A leucine next to the very end of the target chain marked the site, in a short hydrophobic tail following a helix rich in charged residues. The target was a glutamyl-tRNA amidotransferase from the Patescibacteria group, possibly a single domain of it, and the binder was a nanobody. All structures and outcomes here were computed predictions, and none was measured in a laboratory.

Target sequence: MAQTKTIEQDLTTAMKQRDSLRVSTLRMVLAALKNEQIAKRRLLSSQEEIQVLQKEVKKRQDAIEWYKRGGRQELVDKETKEAEIVKEYLPLI

Starting binder: QVKLEESGGGSVQAGGSLRLSCAASGHTDSLRLWGWFRQVPGKEREGVARISTIDGSTWYADSVRDRFTISQDNAKNTVYLQMNSLKLEDTAIYYCTLGRRKYATGDDEFLVWGQGTQVTVSS

A model of the two together, with the target as the first chain:
């Protein structure tokens, strides 16, 4: 599970750097990956890891749209930054 | 702390090939995106190719697609650019970079840069 191992390594680095938003985001992503692994009762394939990450991005994009309609710019900004962090682990195209 | 050193530049006849290399020394930490950029004097620097260290996925500028190939050797912390079918307009200083993906296309963040290596294509 290349994505999961990379995210675990980057979480450790983010903790050392005291990057609180990155830490919280990567923890949520690892939880989502672990929940999917438990549901499937096996390790995830790379494609399955990518699908989980894509779902995590989609959740945040949907939240952004909701917050924009409500004029909640601070929440738009937070969700945007979180989505950017998750996208770091997706394939380039 | 991370340093990048390019090599493999030089002069070549149009239609020829060159292979650029770039080695990283020091800890790369969470920098998971290699890039190659080029700059013609008097013009803005342009992205040429990118490769993710996570999954090996690539991106190429339209001007080099199908002629250039980016590859990596993770064990050596090295990225390569194979440049085939070189044209006069490929003449530039080529820079390797390390960075990370960002949400907006074309807004990837490149944080570490090499010194550059000259590539000159002649007729």
């Amino acid at each position: 599970m290349a994505q999961t191992k990379t995210i675990e390594q980057d979480l450790t680095t983010a903790m050392k750097q005291r990057d609180s938003l990155r830490v919280s985001t990567l923890r949520m992503v690892l939880a989502a990956l672990k929940n999917e692994q438990i549901a499937k009762r096996r390790l995830l394939s790379s494609q399955e890891e990518i699908q989980v990450l894509q779902k995590e991005v989609k959740k945040r994009q949907d939240a952004i749209e909701w917050y924009k309609r409500g004029g909640r710019q601070e929440l738009v900004d937070k969700e945007t930054k979180e989505a950017e962090i998750v996208k770091e682990y997706l394939p380039l195209i | 702390q991370v340093k990048l050193e390019e090599s493999g530049g030089g002069s070549v006849q149009a239609g020829g090939s060159l292979r650029l290399s770039c080695a990283a020394s020091g800890h790369t930490d969470s920098l998971r995106l290699w890039g190659w950029f080029r700059q013609v004097p008097g013009k803005e620097r342009e992205g040429v190719a990118r490769i993710s260290t996570i999954d090996g996925s690539t991106w190429y500028a339209d001007s080099v697609r199908d002629r250039f190939t980016i590859s990596q050797d993770n064990a050596k912390n090295t990225v390569y650019l194979q440049m085939n079918s070189l044209k006069l307009e490929d003449t530039a200083i080529y820079y390797c970079t390390l960075g990370r993906r960002k949400y907006a296309t074309g807004d990837d963040e490149f944080l570490v840069w090499g010194q550059g290596t000259q590539v000159t294509v002649s007729s």

Residues were numbered sequentially along each chain, not by an antibody scheme. In the starting model, binder Leu33, Ser57 and Arg101 gathered around that leucine, target Leu92. Binder Arg32 paired with target Asp10, while binder Tyr103 reached target Gln61, Glu84 and Lys87. In each round a script swapped one or two binder residues in the baseline, the best design up to that point.

## Round 1: positions 58 and 102

Taken together, Thr58 to Ala and Lys102 to Leu appeared to disfavor binding in the prediction. Thr58 in CDR2 had grazed target Leu92 and Ile93, and Lys102 in CDR3 had grazed target Glu84. The variant could not be placed reliably. Removing a positive charge near a glutamate may have mattered, but the swaps could not be separated.

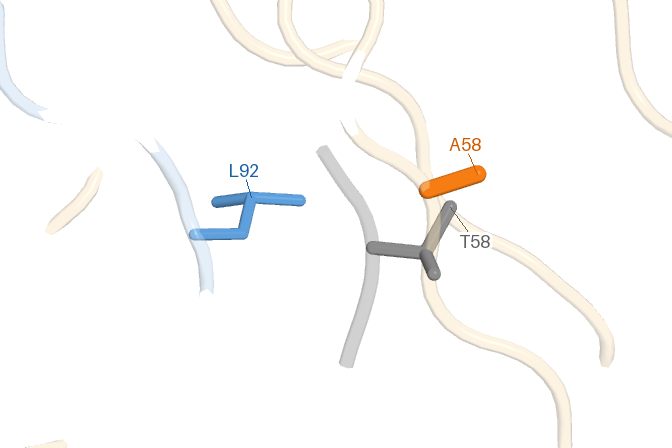
Thr58 to Ala near target Leu92, with the old side chain gray, the new one orange and target residues blue. Dashes in these pictures mark polar contacts in a single prediction; a bond that most other predictions lack is treated as absent in the text.

## Round 2: position 59

Our calculations indicated that Trp59 to Val disfavored complex formation. The CDR2 tryptophan had only brushed target Leu92 and Ile93, yet the variant had no dependable pose. Valine was perhaps too small to shelter these hydrophobic side chains as a broad indole ring could.

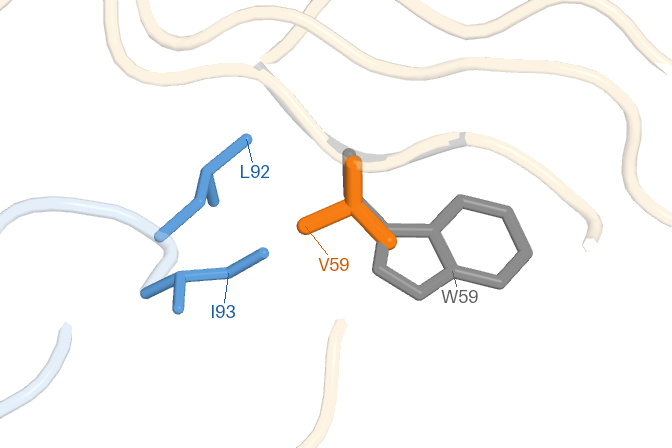
Trp59 to Val near target Leu92 and Ile93, with the variant laid onto the earlier pose.

## Round 3: positions 29 and 58

The binder carrying Asp29 to Thr and Thr58 to Met was predicted to underperform the baseline. Asp29 in CDR1 had lightly touched target Thr13, and Thr58 had sat at the edge of the target's tail. The variant's placement was uncertain, and such marginal contacts did not explain the decline.

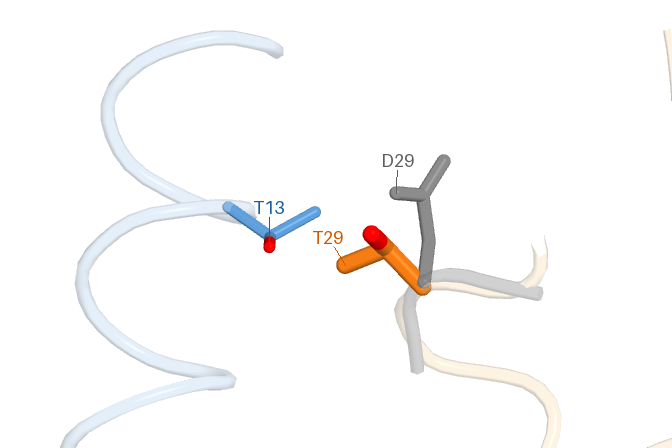
Asp29 to Thr near target Thr13, with the variant laid onto the earlier pose.

## Round 4: position 100

With Arg100 to Lys, the design ranked above the baseline in predicted binding. Both versions of this CDR3 residue packed against target Glu88 and lay close to the like charge of target Arg22. The smaller charged group of lysine may have fitted more easily, though the unchanged contacts offered no clear reason. Lys100 was carried forward.

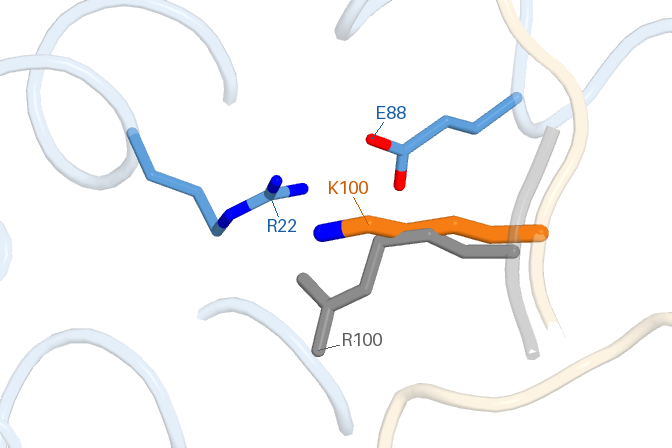
Arg100 to Lys beside target Arg22 and Glu88.

## Round 5: position 32

Following Arg32 to Ser, the binder was expected to bind far less tightly. The CDR1 arginine had rested against target Thr6 and formed a salt bridge with target Asp10. Serine has neither the reach nor the charge for that pairing, which probably explained why the variant found no reliable pose.

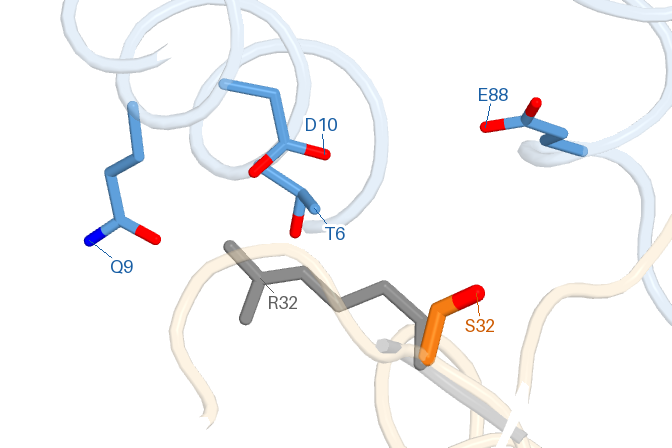
Arg32 to Ser near target Thr6, Gln9, Asp10 and Glu88, with the variant laid onto the earlier pose.

## Round 6: position 57

Ser57 to Tyr seemed to hurt predicted binding severely. This CDR2 serine had nestled against target Pro91 and Leu92 and hydrogen-bonded to the Leu92 backbone. The variant could not be positioned with confidence, suggesting that a bulky ring did not fit where a small polar residue had approached the main chain.

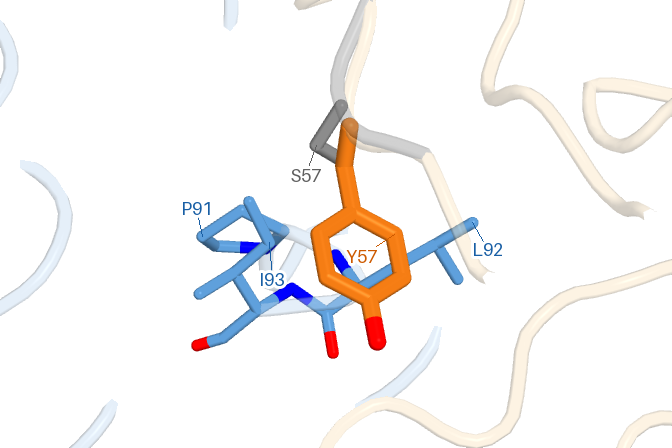
Ser57 to Tyr near target Pro91, Leu92 and Ile93, with the variant laid onto the earlier pose.

## Round 7: positions 55 and 103

As a pair, Asp55 to Glu and Tyr103 to Asp appeared to strongly disfavor modelled binding. Asp55 in CDR2 had hydrogen-bonded to target Gln3 and leaned on Pro91, while Tyr103 in CDR3 had covered target Gln61, Ala83 and Glu84. No credible pose emerged. Trading an aromatic ring for a negative charge beside Glu84 was a plausible cause, but neither swap was tested alone.

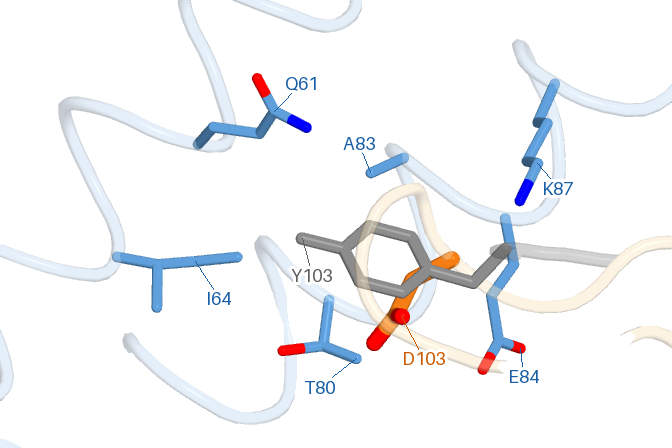
Tyr103 to Asp among target Gln61, Ile64, Thr80, Ala83, Glu84 and Lys87.

## Round 8: position 33

The calculations indicated that Leu33 to Met greatly disfavored the complex. Leu33 in CDR1 had packed directly against target Leu92, and the methionine variant had no well-defined placement. Since both residues are hydrophobic, the contact probably depended on the compact, branched shape of leucine.

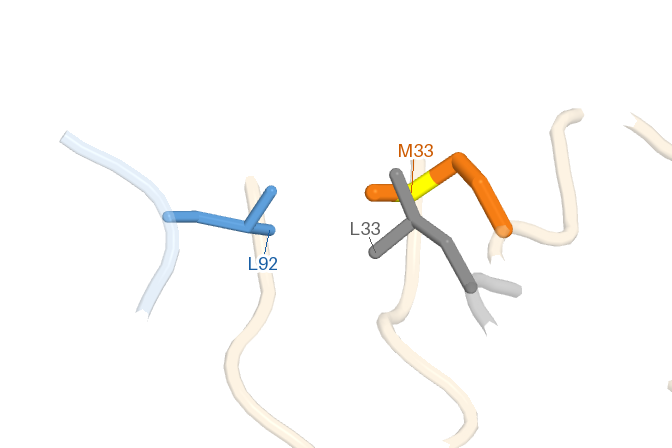
Leu33 to Met beside target Leu92.

## Round 9: positions 30 and 108

The binder with Ser30 to Arg and Asp108 to Pro fell far short of the baseline in predicted binding. Ser30 in CDR1 had skimmed target Asp10 and Thr13, and Asp108 in CDR3 had skimmed target Leu92. The resulting pose was unreliable. Crowding by arginine or distortion of the loop by proline could have been responsible, but the faint original contacts did not settle it.

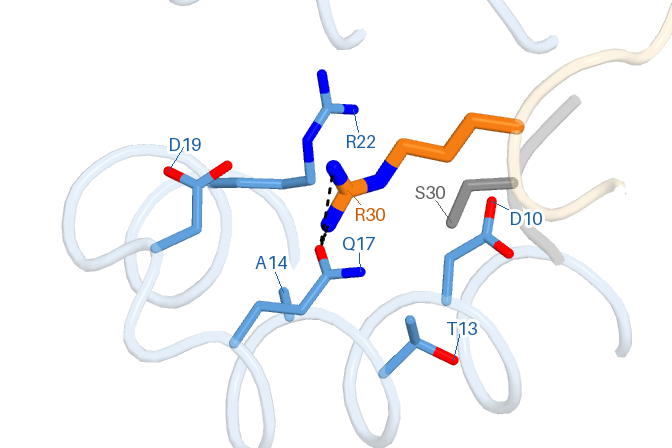
Ser30 to Arg near target Asp10, Thr13, Ala14, Gln17, Asp19 and Arg22.

## Round 10: position 101

With Arg101 to Pro, predicted binding stood far below the baseline. The CDR3 arginine had lain against target Glu88 and Leu92 while hydrogen-bonding to the backbone of Leu90 and Pro91. Proline cannot donate hydrogen bonds and restricts the loop, and either property may have left the variant without a dependable pose.

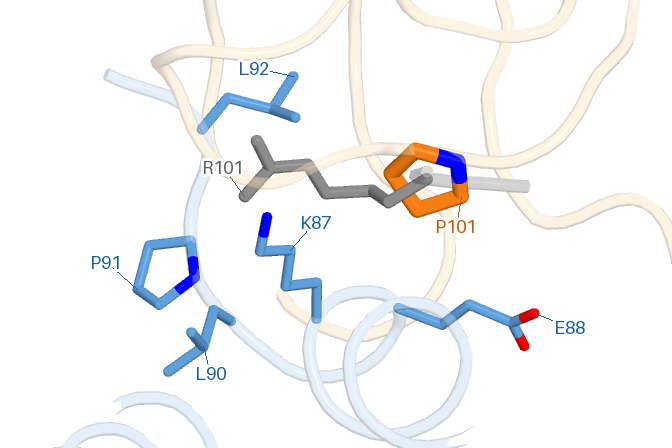
Arg101 to Pro near target Lys87, Glu88, Leu90, Pro91 and Leu92.

## Round 11: position 55

After Asp55 to Ile, the binder was expected to bind more tightly. The aspartate's contacts with target Gln3 and Pro91 gave way to isoleucine packing against target Tyr89 and Leu90, a nonpolar surface that presumably suited it better than a charged group.

The surrounding interface also shifted. Binder Arg32 left target Thr6 and Asp10 for a salt bridge with Glu88, near the like charge of Arg22. Binder Arg50 gained a hydrogen bond to the backbone of target Ile93, and binder Ile54 lost contact with target Ala2. Ile55 joined Lys100 in the baseline.

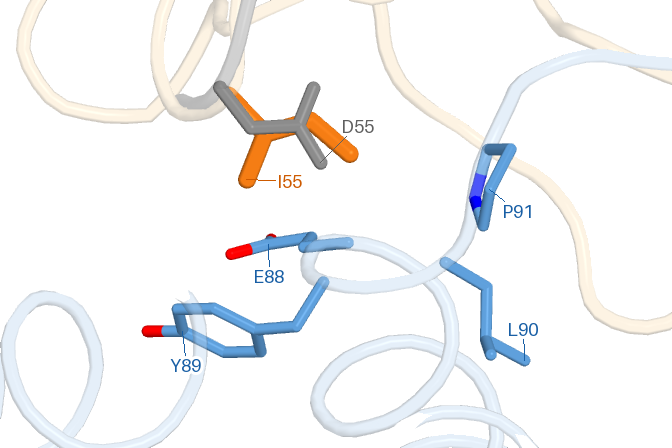
Asp55 to Ile near target Glu88, Tyr89, Leu90 and Pro91, with the old binder laid onto the new pose.

## Round 12: position 29

Asp29 to Ser seemed not to matter for predicted binding. The aspartate had by now only grazed target Gln17, and serine made no consistent contact, as might be expected at the rim of an interface. The baseline kept Asp29.

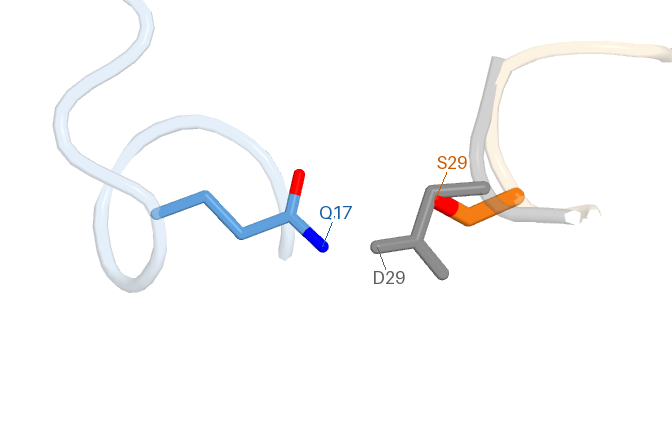
Asp29 to Ser near target Gln17.

## Round 13: positions 32 and 52

In combination, Arg32 to Glu and Ser52 to Phe appeared highly unfavorable for computed binding. Arg32 had paired with target Glu88, and Ser52 in CDR2 had lightly touched target Glu88 and Leu92. The variant could not be placed reliably. Charge reversal may have turned a salt bridge into repulsion, and phenylalanine may have crowded the tail, but their shares were unknown.

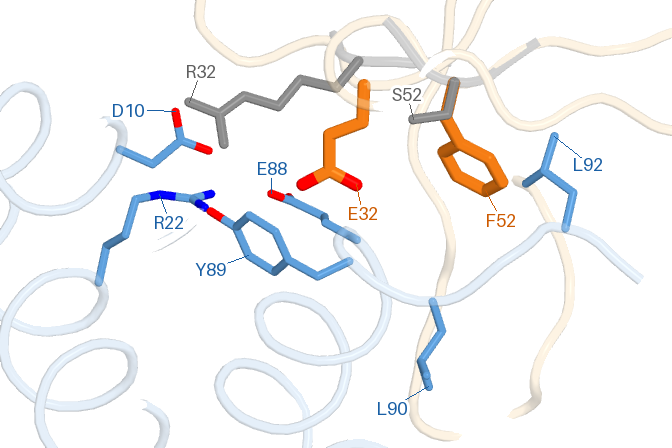
Arg32 to Glu and Ser52 to Phe near target Asp10, Arg22, Glu88, Tyr89, Leu90 and Leu92, with the variant laid onto the earlier pose.

## Round 14: positions 29 and 54

Our calculations indicated that Asp29 to Ser with Ile54 to Val favored complex formation. Ser29 again made no lasting contact, while Val54 in CDR2 packed against target Glu88 and Tyr89 as isoleucine had. Because Ser29 alone had been neutral, the gain probably came from valine, whose slightly smaller size may have fitted more closely. Both swaps entered the baseline.

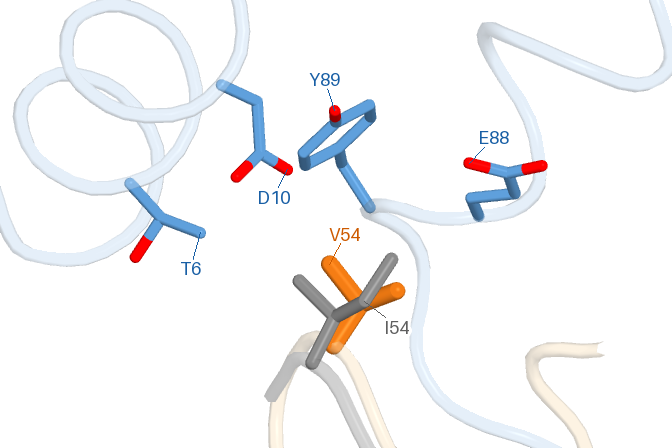
Ile54 to Val near target Thr6, Asp10, Glu88 and Tyr89.

## Round 15: position 101

The binder carrying Arg101 to Thr was predicted to underperform the baseline by a wide margin. Despite the like charge of target Lys87, arginine had packed against it and Leu92 and hydrogen-bonded to the backbone of Lys87 and Leu90. Threonine kept only the packing against Lys87, probably for lack of reach. Binder Tyr103 also lost its hydrogen bonds to target Gln61 and Lys68, and a renewed salt bridge from binder Arg32 to target Asp10 did not compensate.

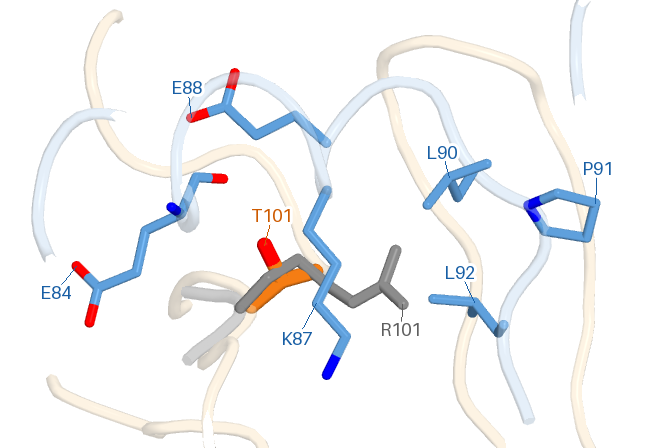
Arg101 to Thr near target Glu84, Lys87, Glu88, Leu90, Pro91 and Leu92.

## Round 16: positions 101 and 106

With Arg101 to Thr and Gly106 to Asp, the design ranked far below the baseline in predicted binding. Thr101 merely brushed target Glu84, Lys87, Glu88 and Leu92. Gly106 in CDR3 had grazed target Lys87, but aspartate formed no steady contact. Binder Tyr103 and Arg32 changed as in the previous round, and binder Val54 left target Glu88. Thr101 alone had already caused a large decline, so the aspartate's own effect was unclear.

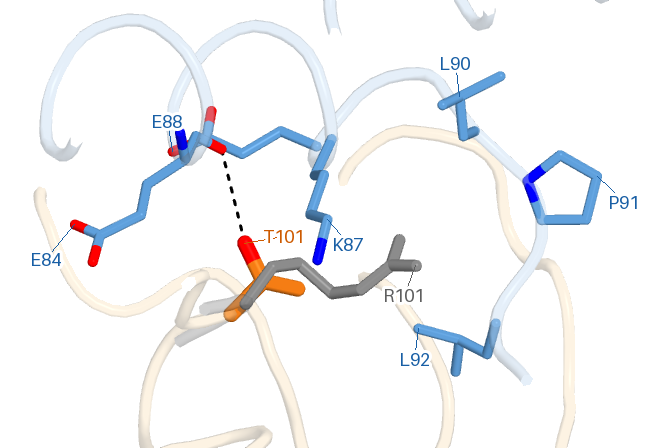
Arg101 to Thr, in the double variant, near target Glu84, Lys87, Glu88, Leu90, Pro91 and Leu92.

## Round 17: positions 52 and 101

Following Ser52 to Met and Arg101 to Val, the binder was expected to bind much more weakly. Met52 packed more fully against target Glu88 and Leu92, and Val101 lay against target Lys87 and Glu88, but the arginine's backbone hydrogen bonds were gone. Binder Arg32 and Thr105 gained packing with target Arg22 and Ile93, respectively, while binder Val54, Ile55 and Ser57 lost it with target Glu88, Leu90 and Pro91. The result fitted a need for arginine at 101, although methionine could have contributed.

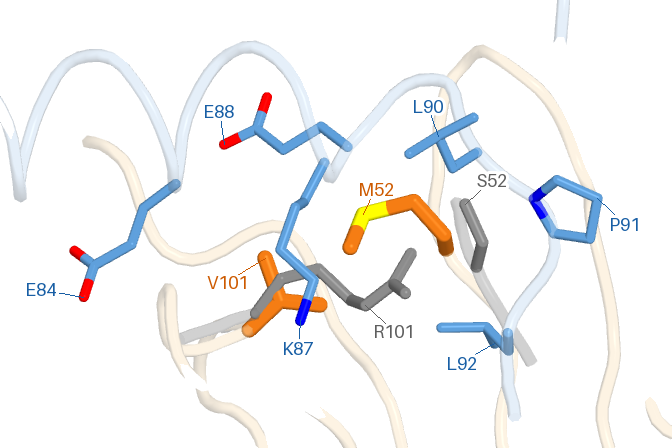
Arg101 to Val and Ser52 to Met near target Glu84, Lys87, Glu88, Leu90, Pro91 and Leu92.

## Round 18: position 102

Lys102 to Pro seemed to do great harm to modelled binding. Lysine had formed a salt bridge with target Glu84 and a backbone hydrogen bond with target Lys87. The variant adopted a different pose, with proline against target Glu88 and Tyr89. Lacking both a charge and a backbone NH, proline probably could not hold CDR3 in its former place.

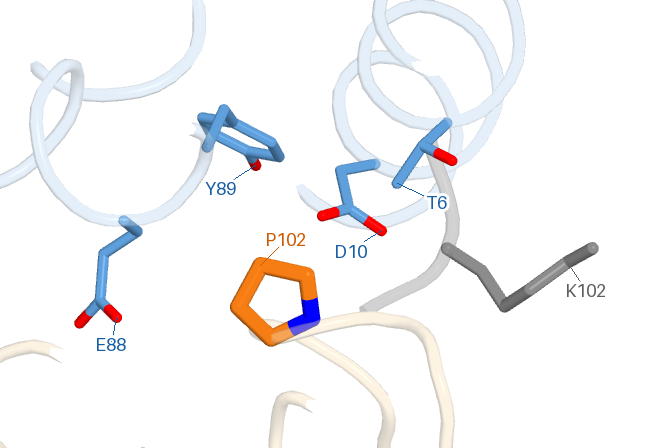
Lys102 to Pro near target Thr6, Asp10, Glu88 and Tyr89, with the old binder laid onto the new pose.

## Round 19: position 54

Taken on its own, Val54 to Ala appeared to disfavor predicted binding. Alanine still touched target Glu88 and Tyr89, while binder Arg32 regained target Asp10 and binder Ser52 packed against target Leu92. Alanine probably filled too little space, which would make valine the best fit between it and the larger isoleucine.

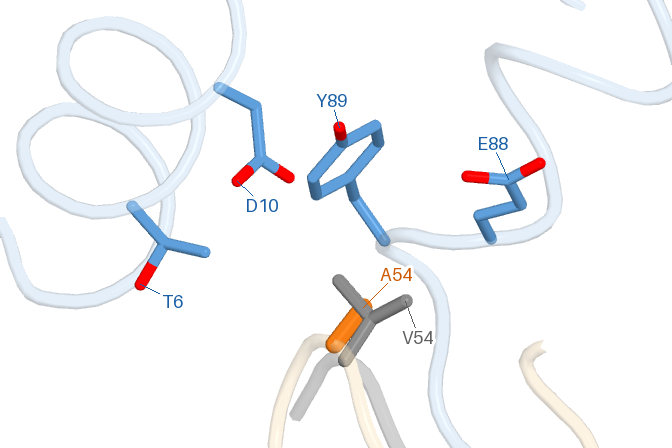
Val54 to Ala near target Thr6, Asp10, Glu88 and Tyr89.

## The best design and the target's preferences

The best design came from round 14 and carried Asp29 to Ser, Ile54 to Val, Asp55 to Ile and Arg100 to Lys. Its predicted binding was far better than that of the starting binder, though the modelled interface was only moderately confident.

Final binder: QVKLEESGGGSVQAGGSLRLSCAASGHTSSLRLWGWFRQVPGKEREGVARISTVIGSTWYADSVRDRFTISQDNAKNTVYLQMNSLKLEDTAIYYCTLGKRKYATGDDEFLVWGQGTQVTVSS

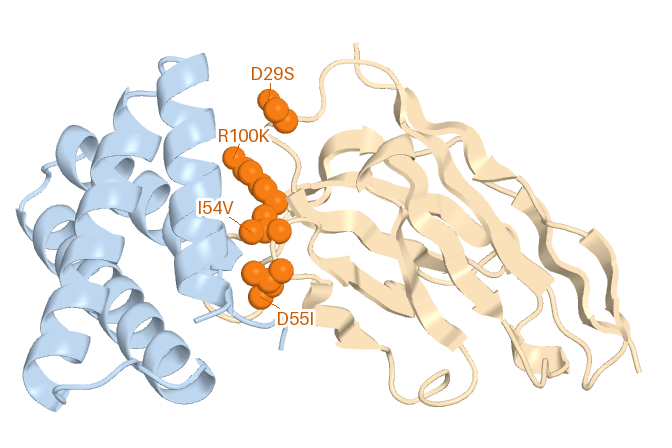
The whole final complex, with the target pale blue, the binder pale orange and side chains that differ from the start as orange spheres.

The predictions favored closely sized hydrophobic residues around the target's last helical turn and tail: binder Val54 against Glu88 and Tyr89, Ile55 against Tyr89 and Leu90, Leu33 against Leu92, and Trp59 against Leu92 and Ile93. They also favored hydrogen bonds to the target's exposed backbone, supplied by a small Ser57 and the long Arg101, with an untested contribution from Arg50.

Along the helices, the preferred design paired binder Arg32 with target Glu88 and binder Lys102 with target Glu84. Binder Tyr103 packed against target Ile64 and Thr80 and hydrogen-bonded to Gln61, Lys68 and Glu84. Lysine was preferred to arginine at binder position 100, and either serine or aspartate served at 29.

The predictions argued against replacing binder Arg32 or Arg101 with shorter residues, placing proline at 101 or 102, putting a bulky ring at 57 or methionine at 33, keeping aspartate at 55, and shrinking Trp59 or Val54.